# Improving a Minibinder Against a Shedu Defense Protein, One Edit at a Time

The target is a Shedu anti-phage system protein, the SduA domain-containing protein from Pseudomonas aeruginosa; the sequence shown may be one domain of it. Shedu systems help bacteria resist phages.

Target sequence: NAFSLPSPARKTDSTKFDLVLKVWGMSFGQHRPFVRLMSPHLAAIFSEVPIGKYRADLVLQYHQSDKRVVLVELEPHGKQIFTKKNRLRHQVTHALQQVEDWIQEIHRGVPNIPCWLQGSYTAEGMIVIGRSKDLTEEQRETLALKNAKSSIKILTYDDLLERLSRLIKTLDKE

The binder is a minibinder of 66 residues.

Starting design: MTLEEFISDPSISYVIARPGKTDGEILDRAFELLEVEGAPAVFILFPVKDKDGNDEVVVLQLRVRR

Predicted complex (target, then binder):
């Protein structure tokens, strides 16, 4: 079991996860473009998207006017968002800078950006990191304030799953 | 593919998002499968009904990037 380890510790800062959303039903052998059915505002989810010299983990593309996109950086679920002194950890501030760099590359119109992403007038960011159970109430309040003031949101994996669960329940009610 | 057909494949690591389980419980199990049991990918399965009342499943896949 896990208490005897010939390999590195189970939770490492370098571990990343991809998200894939598929709808399976009575139609075998094909997944549906579930994204468009779940929300009239969310059009597509792309992974490993080139942005100039960078590569975003995910890009969420929305139907709404102003060509809204959300650029996503995925960080390990075991990584802490805050220090014991309730300051953002360096890994989080680094991820914030990385997303800011992506937004700036899009605004500058650099080469090596997919055509559907070029000319985006509204680029927002999302950092997915850690778990809600590891946050104190004070830290949750601090995070909510930071998110309210920023175009780059910091979410836990629990927050992300909650958003997806709400979308899935909307489909179930039809 | 039905939920039963999906879960009958012994090579698939999955977590069923049943009513009554919190998102936290679902994620705890999913990350346990990935990290402790070493699964290369985990499927989170949400049982739903379509418009006609037929059983469907929405699949969210988590995998370790290579």
């Amino acid at each position: 079991n896990a208490f005897s380890l010939p390999s590195p510790a189970r939770k490492t800062d370098s571990t990343k996860f991809d998200l894939v959303l598929k709808v399976w039903g009575m139609s075998f052998g094909q997944h549906r473009p579930f994204v468009r059915l779940m929300s009239p505002h969310l059009a597509a989810i792309f992974s490993e998207v080139p942005i100039g010299k960078y590569r975003a983990d995910l890009v969420l593309q929305y139907h709404q006017s102003d060509k809204r996109v959300v650029l996503v950086e995925l960080e390990p679920h075991g990584k802490q968002i805050f220090t014991k002194k309730n300051r953002l950890r360096h890994q989080v501030t680094h991820a914030l800078q990385q997303v800011e760099d992506w937004i700036q590359e899009i605004h500058r119109g650099v080469p090596n950006i997919p055509c559907w992403l070029q000319g985006s007038y509204t680029a927002e960011g999302m950092i997915v990191i850690g778990r809600s159970k590891d946050l104190t109430e004070e830290q949750r309040e601090t995070l909510a304030l930071k998110n309210a003031k920023s175009s780059i949101k910091i979410l836990t994996y629990d927050d992300l799953l909650e958003r997806l669960s709400r979308l899935i329940k909307t489909l179930d009610k039809e | 593919m039905t939920l039963e057909e999906f879960i009958s494949d012994p090579s698939i690591s999955y977590v069923i998002a049943r009513p009554g389980k919190t998102d936290g419980e679902i994620l705890d199990r999913a990350f346990e499968l990935l990290e402790v049991e070493g699964a290369p990918a985990v499927f989170i399965l949400f049982p739903v009904k379509d418009k006609d009342g037929n059983d469907e499943v929405v699949v969210l896949q988590l995998r370790v990037r290579r």

The site has three parts. One is a target strand running from Phe17 to Gly25, which pairs backbone to backbone with the binder's third strand. Beside it lies a helix offering the greasy residues Leu161, Leu164, Ile168 and Leu171. Around these sit polar and charged groups, among them His77, Arg131, Lys133 and Asp172.

Structures and binding effects here are all computed, not measured, and any of them could be wrong.

Each round edits the best design so far, and an edit is carried forward only if the result is predicted to bind better.

## Round 1: Val58 to Leu

Val58 sits on the binder's third strand, against the target's Phe34 and Ile168. The edit keeps it greasy but makes it larger.

The Val58 to Leu variant is predicted to behave as a compromised binder, so Val58 stays. Leu58 still meets Ile168 but trades Phe34 for Val23, and the salt bridge from the binder's Glu56 to the target's Arg32 disappears. The extra bulk may fit poorly here.

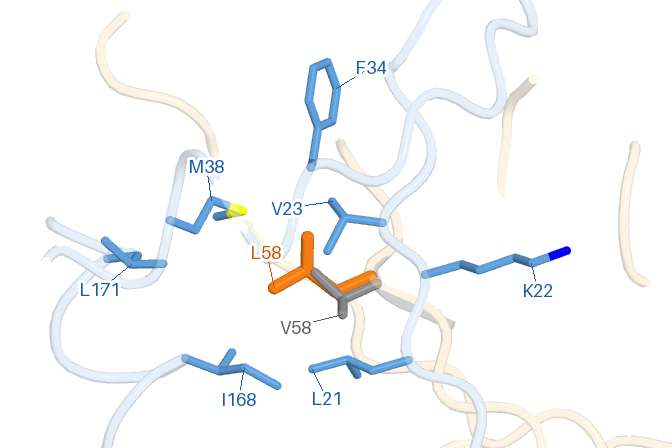
Val58 to Leu, with the old side chain in gray, the new one in orange and target residues including Val23, Phe34 and Ile168 in blue. In every panel, a dashed line is a polar contact in that particular model; the description keeps to bonds found in a majority of the models.

## Round 2: Glu5 to Val and Phe31 to Ser

Glu5, on the binder's first helix, has no steady contact with the target. Phe31, on the second helix, nestles among the target's Phe17, His77, Arg131 and Tyr157.

In the event of these two edits together, affinity for the target will probably decrease sharply, and neither is kept. The model no longer settles on a reliable placement for the binder. Serine is small and polar, so losing the aromatic ring is a likely cause, though the pair cannot be separated here.

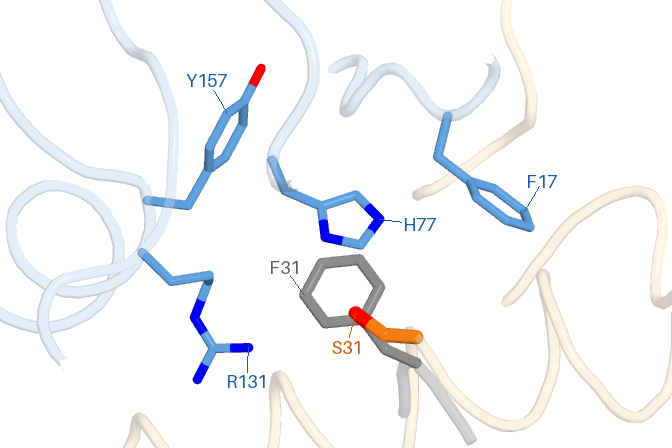
Phe31 to Ser, shown with the target's Phe17, His77, Arg131 and Tyr157.

## Round 3: Leu34 to Met and Phe46 to Asn

Leu34, on the second helix, rests on the target's Phe17. Phe46, on the second strand, covers the target's Leu161 and Ile168.

Model output for the pair: impaired binding to the target. The best design so far is unchanged. Met34 keeps Phe17, while Asn46 keeps Ile168 but loses Leu161, and the whole binder shifts. A polar asparagine probably suits this greasy patch less well, but the methionine may share the blame.

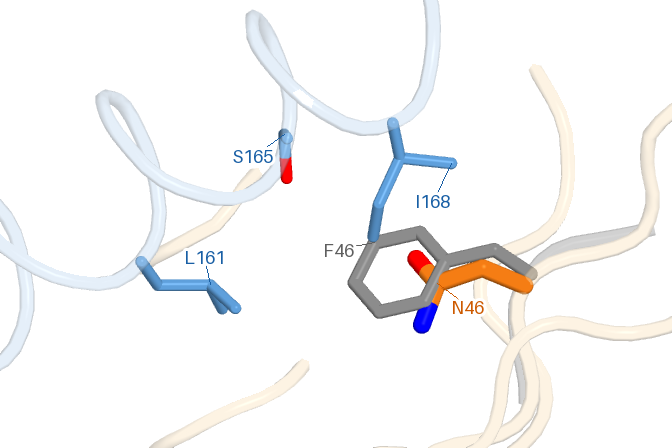
Phe46 to Asn, shown with the target's Leu161, Ser165 and Ile168.

## Round 4: Gln61 to Glu

Gln61, on the third strand, bonds through its backbone to the backbone of the target's Val20. The edit adds a negative charge at nearly the same size.

Probably, Gln61 to Glu leaves the binder binding the target about as tightly as before. With no gain, Gln61 stays. The backbone bond survives and Glu61 also touches Val20, but the Glu56 salt bridge to Arg32 is lost, as is a backbone bond from Lys49 to Asp172. Keeping the strand pairing may be what matters most here.

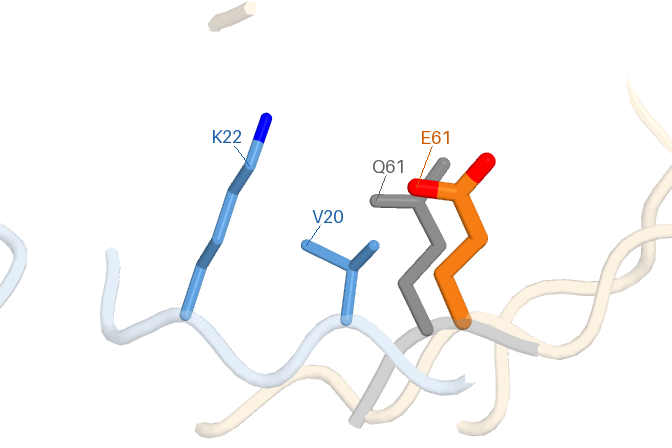
Gln61 to Glu, shown with the target's Val20 and Lys22.

## Round 5: Met1 to Phe and Asp28 to Gln

Met1, at the binder's start, only grazes the target's Met26 and Ser27. Asp28, on the second helix, forms salt bridges with the target's Arg131 and Lys133.

It would seem that this pair of edits leaves affinity for the target much lower, and both are dropped. Phe1 gains contact with the target's Phe3 and Trp24, but Gln28 makes only slight contact with Arg131 and Lys133. Neutral glutamine cannot replace a salt bridge, a plausible reason for the loss, although the two edits are not tested apart.

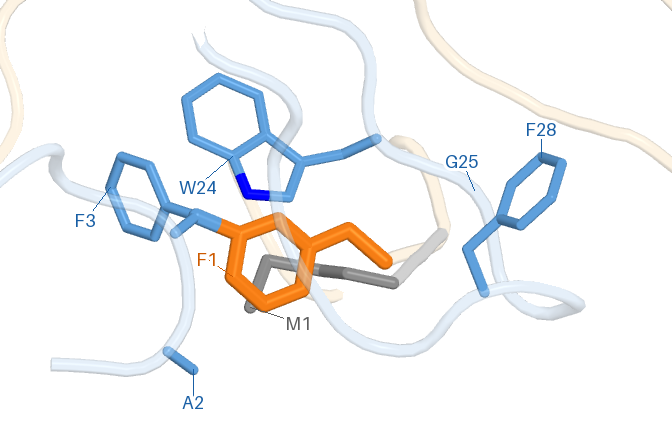
Met1 to Phe, shown with target residues including Phe3, Trp24 and Phe28.

## Round 6: Phe31 to Ala

Phe31 is still in place, surrounded by the target's Phe17, His77, Arg131 and Tyr157. This edit cuts its side chain down to a single methyl group.

According to the structural model, Phe31 to Ala strongly decreases binding to the target, so Phe31 stays. Again no dependable placement emerges. Alanine is probably too small to fill the space the ring occupied.

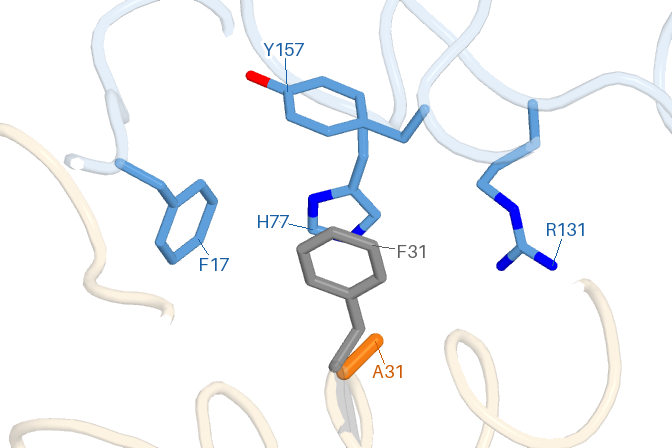
Phe31 to Ala, laid onto the earlier design's placement, with the target's Phe17, His77, Arg131 and Tyr157.

## Round 7: Val57 to Asp

Val57, on the third strand, bonds backbone to backbone with the target's Trp24. The edit swaps a greasy side chain for a charged one.

The Val57 to Asp variant is predicted to behave as a compromised binder, and Val57 is retained. The bond to Trp24 remains, so the contacts do not explain the drop. Losing greasy bulk at this position may be part of it.

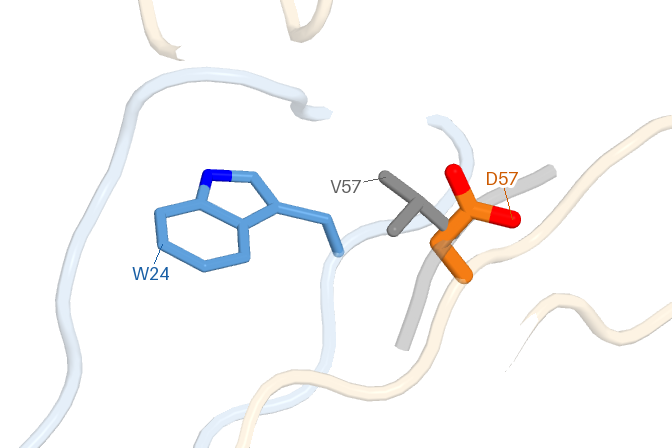
Val57 to Asp, shown with the target's Trp24.

## Round 8: Phe31 to Tyr

This edit keeps the aromatic ring of Phe31 and adds a hydroxyl group. The phenylalanine touches Phe17, His77, Arg131 and Tyr157 on the target.

In the event of Phe31 to Tyr, affinity for the target will probably decrease, so the edit is set aside. Tyr31 holds Phe17 and His77 but loses Arg131 and Tyr157, and the binder shifts. The added polar group may not be well accommodated.

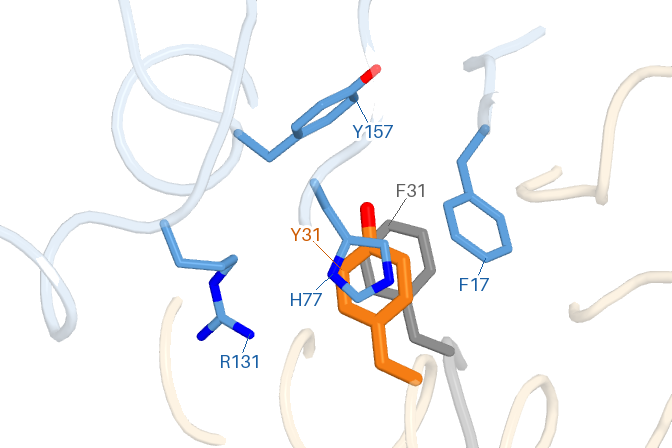
Phe31 to Tyr, shown with the target's Phe17, His77, Arg131 and Tyr157.

## Round 9: Gln61 to Tyr

Gln61 is paired with the target's Val20 through the backbone. Tyrosine is much larger and aromatic.

Model output for Gln61 to Tyr: impaired binding to the target. Gln61 stays. The backbone bond persists and Tyr61 touches Val20, yet the binder shifts, and the binder's Val59 loses its contact with Trp24. The bulky ring may disturb the neighboring fit.

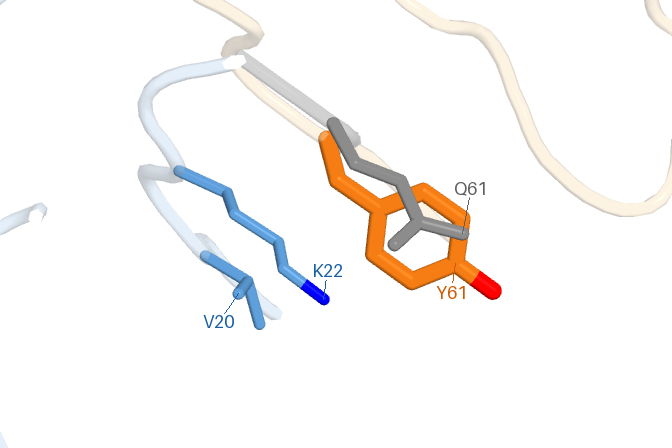
Gln61 to Tyr, shown with the target's Val20 and Lys22.

## Round 10: Asp23 to Ala

Asp23, on the second helix, touches the target's Leu161 and hydrogen-bonds to Ser165. The edit removes both the charge and that bond.

Probably, Asp23 to Ala leaves the binder binding the target more tightly, and it becomes part of the best design so far. Ala23 rests against Asp158, Leu161 and Glu162. Removing a negative charge near two acidic target residues may outweigh the lost hydrogen bond.

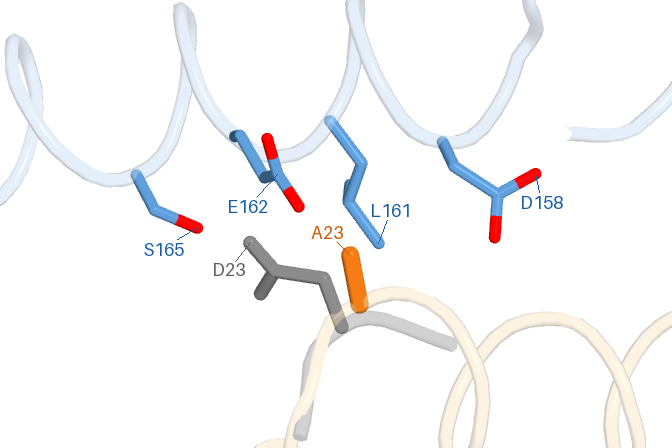
Asp23 to Ala, shown with the target's Asp158, Leu161, Glu162 and Ser165.

## Round 11: Val48 to Leu

Val48, on the second strand, leans on the target's Asp172. Leucine is slightly larger and equally greasy.

It would seem that Val48 to Leu leaves affinity for the target higher, and the edit is carried forward. Leu48 still touches Asp172, while the binder's Lys49 and Lys51 gain contacts with the target's Lys173 and Glu174. The larger greasy side chain may help this edge settle.

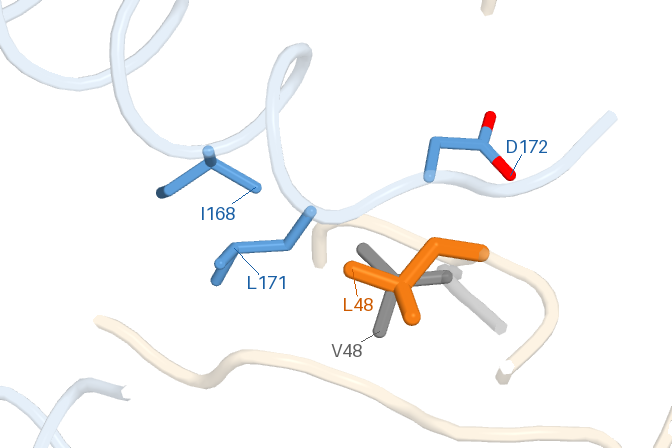
Val48 to Leu, shown with the target's Ile168, Leu171 and Asp172.

## Round 12: Glu35 to Asp and Val58 to Ala

Glu35, on the second helix, hydrogen-bonds to the target's His77 and packs against it. Val58 now touches the target's Val23 and Ile168. Both edits shorten a side chain.

According to the structural model, the pair increases binding to the target, and both edits are carried forward. Asp35 keeps the hydrogen bond to His77 and meets Thr12; Ala58 keeps Ile168. Elsewhere, the binder's Leu3 and Asp55 gain contacts with Met26, and Leu48 reaches Ile168. Smaller side chains may allow a closer fit, but the gain cannot be assigned to either edit.

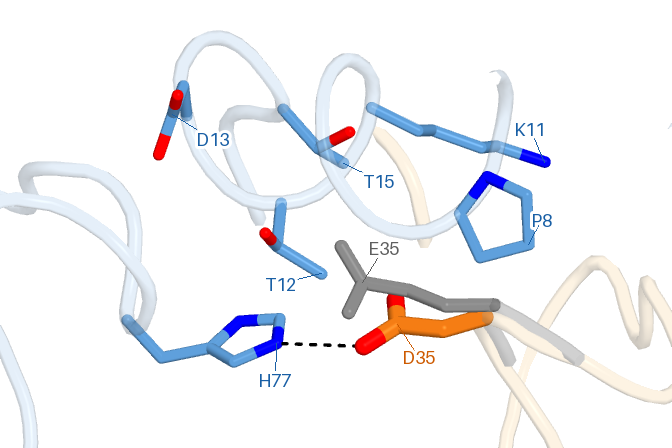
Glu35 to Asp, shown with target residues including Thr12 and His77.

## Round 13: Asp50 to Lys

Asp50, on the second strand, hydrogen-bonds to the target's Ser27. The edit reverses its charge and lengthens the side chain.

The Asp50 to Lys variant is predicted to behave as a compromised binder, so Asp50 remains. Lys50 finds no steady partner, the binder shifts, and contacts made by Asp35, Leu48 and Lys49 fall away. Losing the Ser27 bond probably contributes.

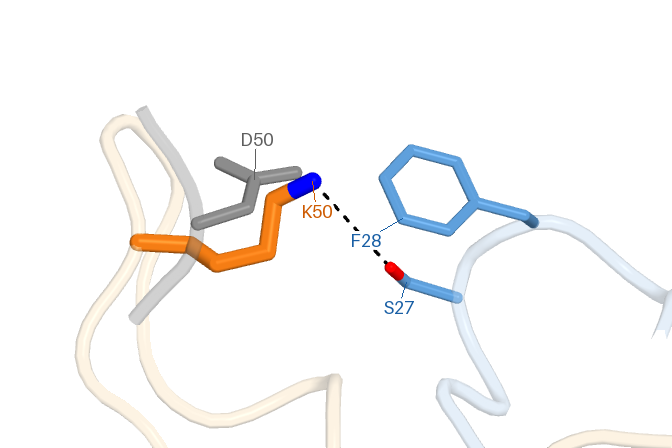
Asp50 to Lys, with the old binder laid onto the new placement, and the target's Ser27 and Phe28.

## Round 14: Asp55 to Thr

Asp55 begins the paired stretch of the third strand, packing on the target's Met26 and bonding to it backbone to backbone.

In the event of Asp55 to Thr, affinity for the target will probably decrease, and Asp55 is kept. Thr55 scarcely reaches Met26 and the backbone bond is gone. The binder's Arg65 also loses its side-chain bond to the backbone of Phe17. The weaker hold on Met26 is a likely factor.

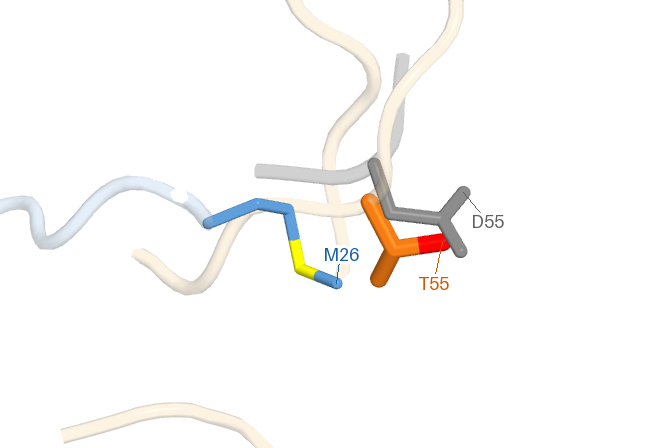
Asp55 to Thr, shown with the target's Met26.

## Round 15: Leu48 to Phe and Ala58 to Leu

Leu48 touches the target's Ile168, Leu171 and Asp172, and Ala58 touches Ile168. Both edits add bulk.

Model output for the pair: impaired binding to the target. Leu48 and Ala58 stay. Phe48 drops Asp172, while Leu58 adds Val23 and Leu164; Phe46 loses Ser165. More greasy contact does not bring a predicted gain, perhaps because the added size crowds the site. The two effects cannot be separated.

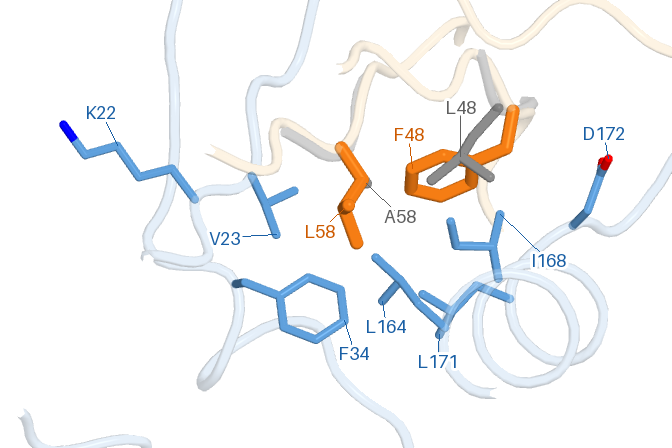
Leu48 to Phe and Ala58 to Leu, shown with target residues including Val23, Leu164, Ile168 and Asp172.

## Round 16: Phe31 to Met

Phe31 still contacts Phe17, His77, Arg131 and Tyr157 on the target. Methionine is greasy and fairly long, but not aromatic.

Probably, Phe31 to Met leaves the binder binding the target far less tightly, so Phe31 stays. Met31 retains three of the four neighbors but loses Phe17, and contacts to Met26 and Thr12 vanish elsewhere. Greasy length alone apparently cannot stand in for the ring.

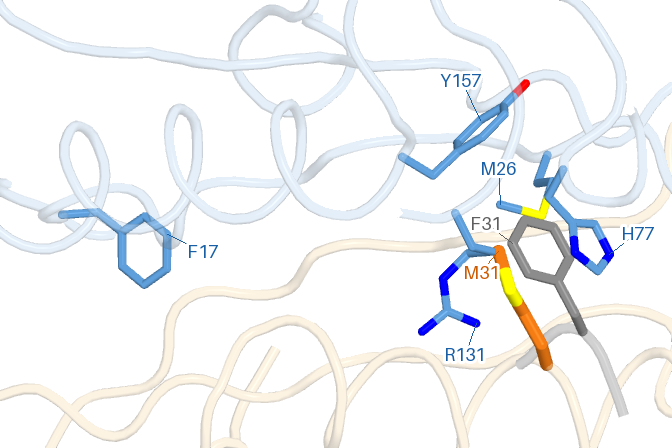
Phe31 to Met, shown with target residues including Phe17, His77, Arg131 and Tyr157.

## Round 17: Val57 to Ala

Val57 keeps its backbone pairing with the target's Trp24. This edit trims the side chain without adding charge.

It would seem that Val57 to Ala leaves affinity for the target lower, and Val57 is retained. The Trp24 bond holds, but backbone bonds from Lys49 to Lys173 and from Asp55 to Met26 are lost. As with aspartate, the loss of greasy bulk may matter.

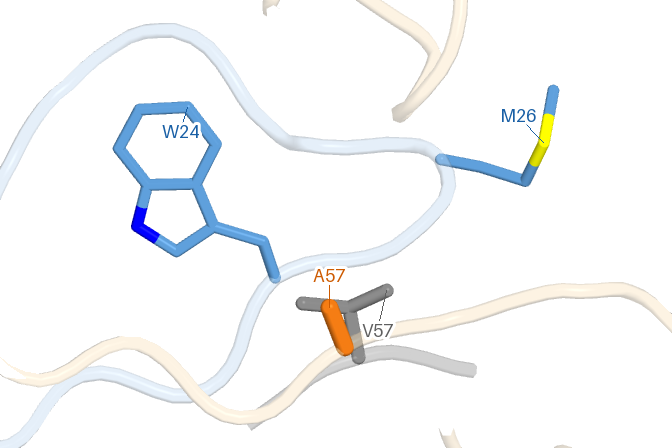
Val57 to Ala, shown with the target's Trp24 and Met26.

## The best design overall

The best design is the one reached in Round 12, carrying Asp23 to Ala, Val48 to Leu, Glu35 to Asp and Val58 to Ala. It is predicted to bind far better than the starting design.

Final design: MTLEEFISDPSISYVIARPGKTAGEILDRAFELLDVEGAPAVFILFPLKDKDGNDEVAVLQLRVRR

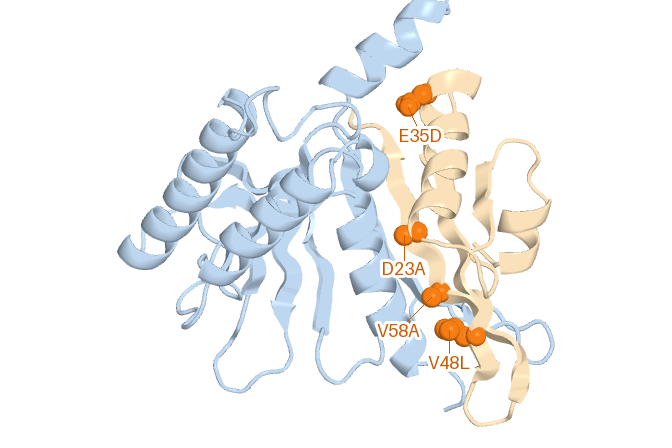
The whole final complex, with the target in pale blue, the binder in pale orange and the side chains that differ from the start as orange spheres.

## What this target wants from a binder

The predictions favor phenylalanine at position 31, among the target's Phe17, His77, Arg131 and Tyr157. Serine, alanine, tyrosine and methionine all fare worse, though serine was tried only alongside another edit. The position seems to need a full aromatic ring without an added hydroxyl.

Along the third strand, they favor keeping the backbone pairing and minding side-chain size. Valine suits position 57 better than aspartate or alanine. Position 61 tolerates glutamate but not tyrosine. At position 58, leucine does poorly alone and in a pair; alanine looks suitable, but its support comes from a paired edit.

Facing the target's helix, a small neutral residue is favored at position 23, near Asp158 and Glu162. Leucine is favored over valine at position 48, while phenylalanine there remains doubtful because it was tested only in a pair. A greasy side chain at position 46 also looks sensible, with the same caution.

Among polar positions, the predictions favor aspartate at 50 and 55, near Ser27 and Met26. Aspartate at 28 matches the positive Arg131 and Lys133, and aspartate at 35 keeps the bond to His77, though both lessons rest on paired edits. What to avoid, then, is shrinking or altering the ring at 31, negative charge at 23, and bulk at 58 or 61.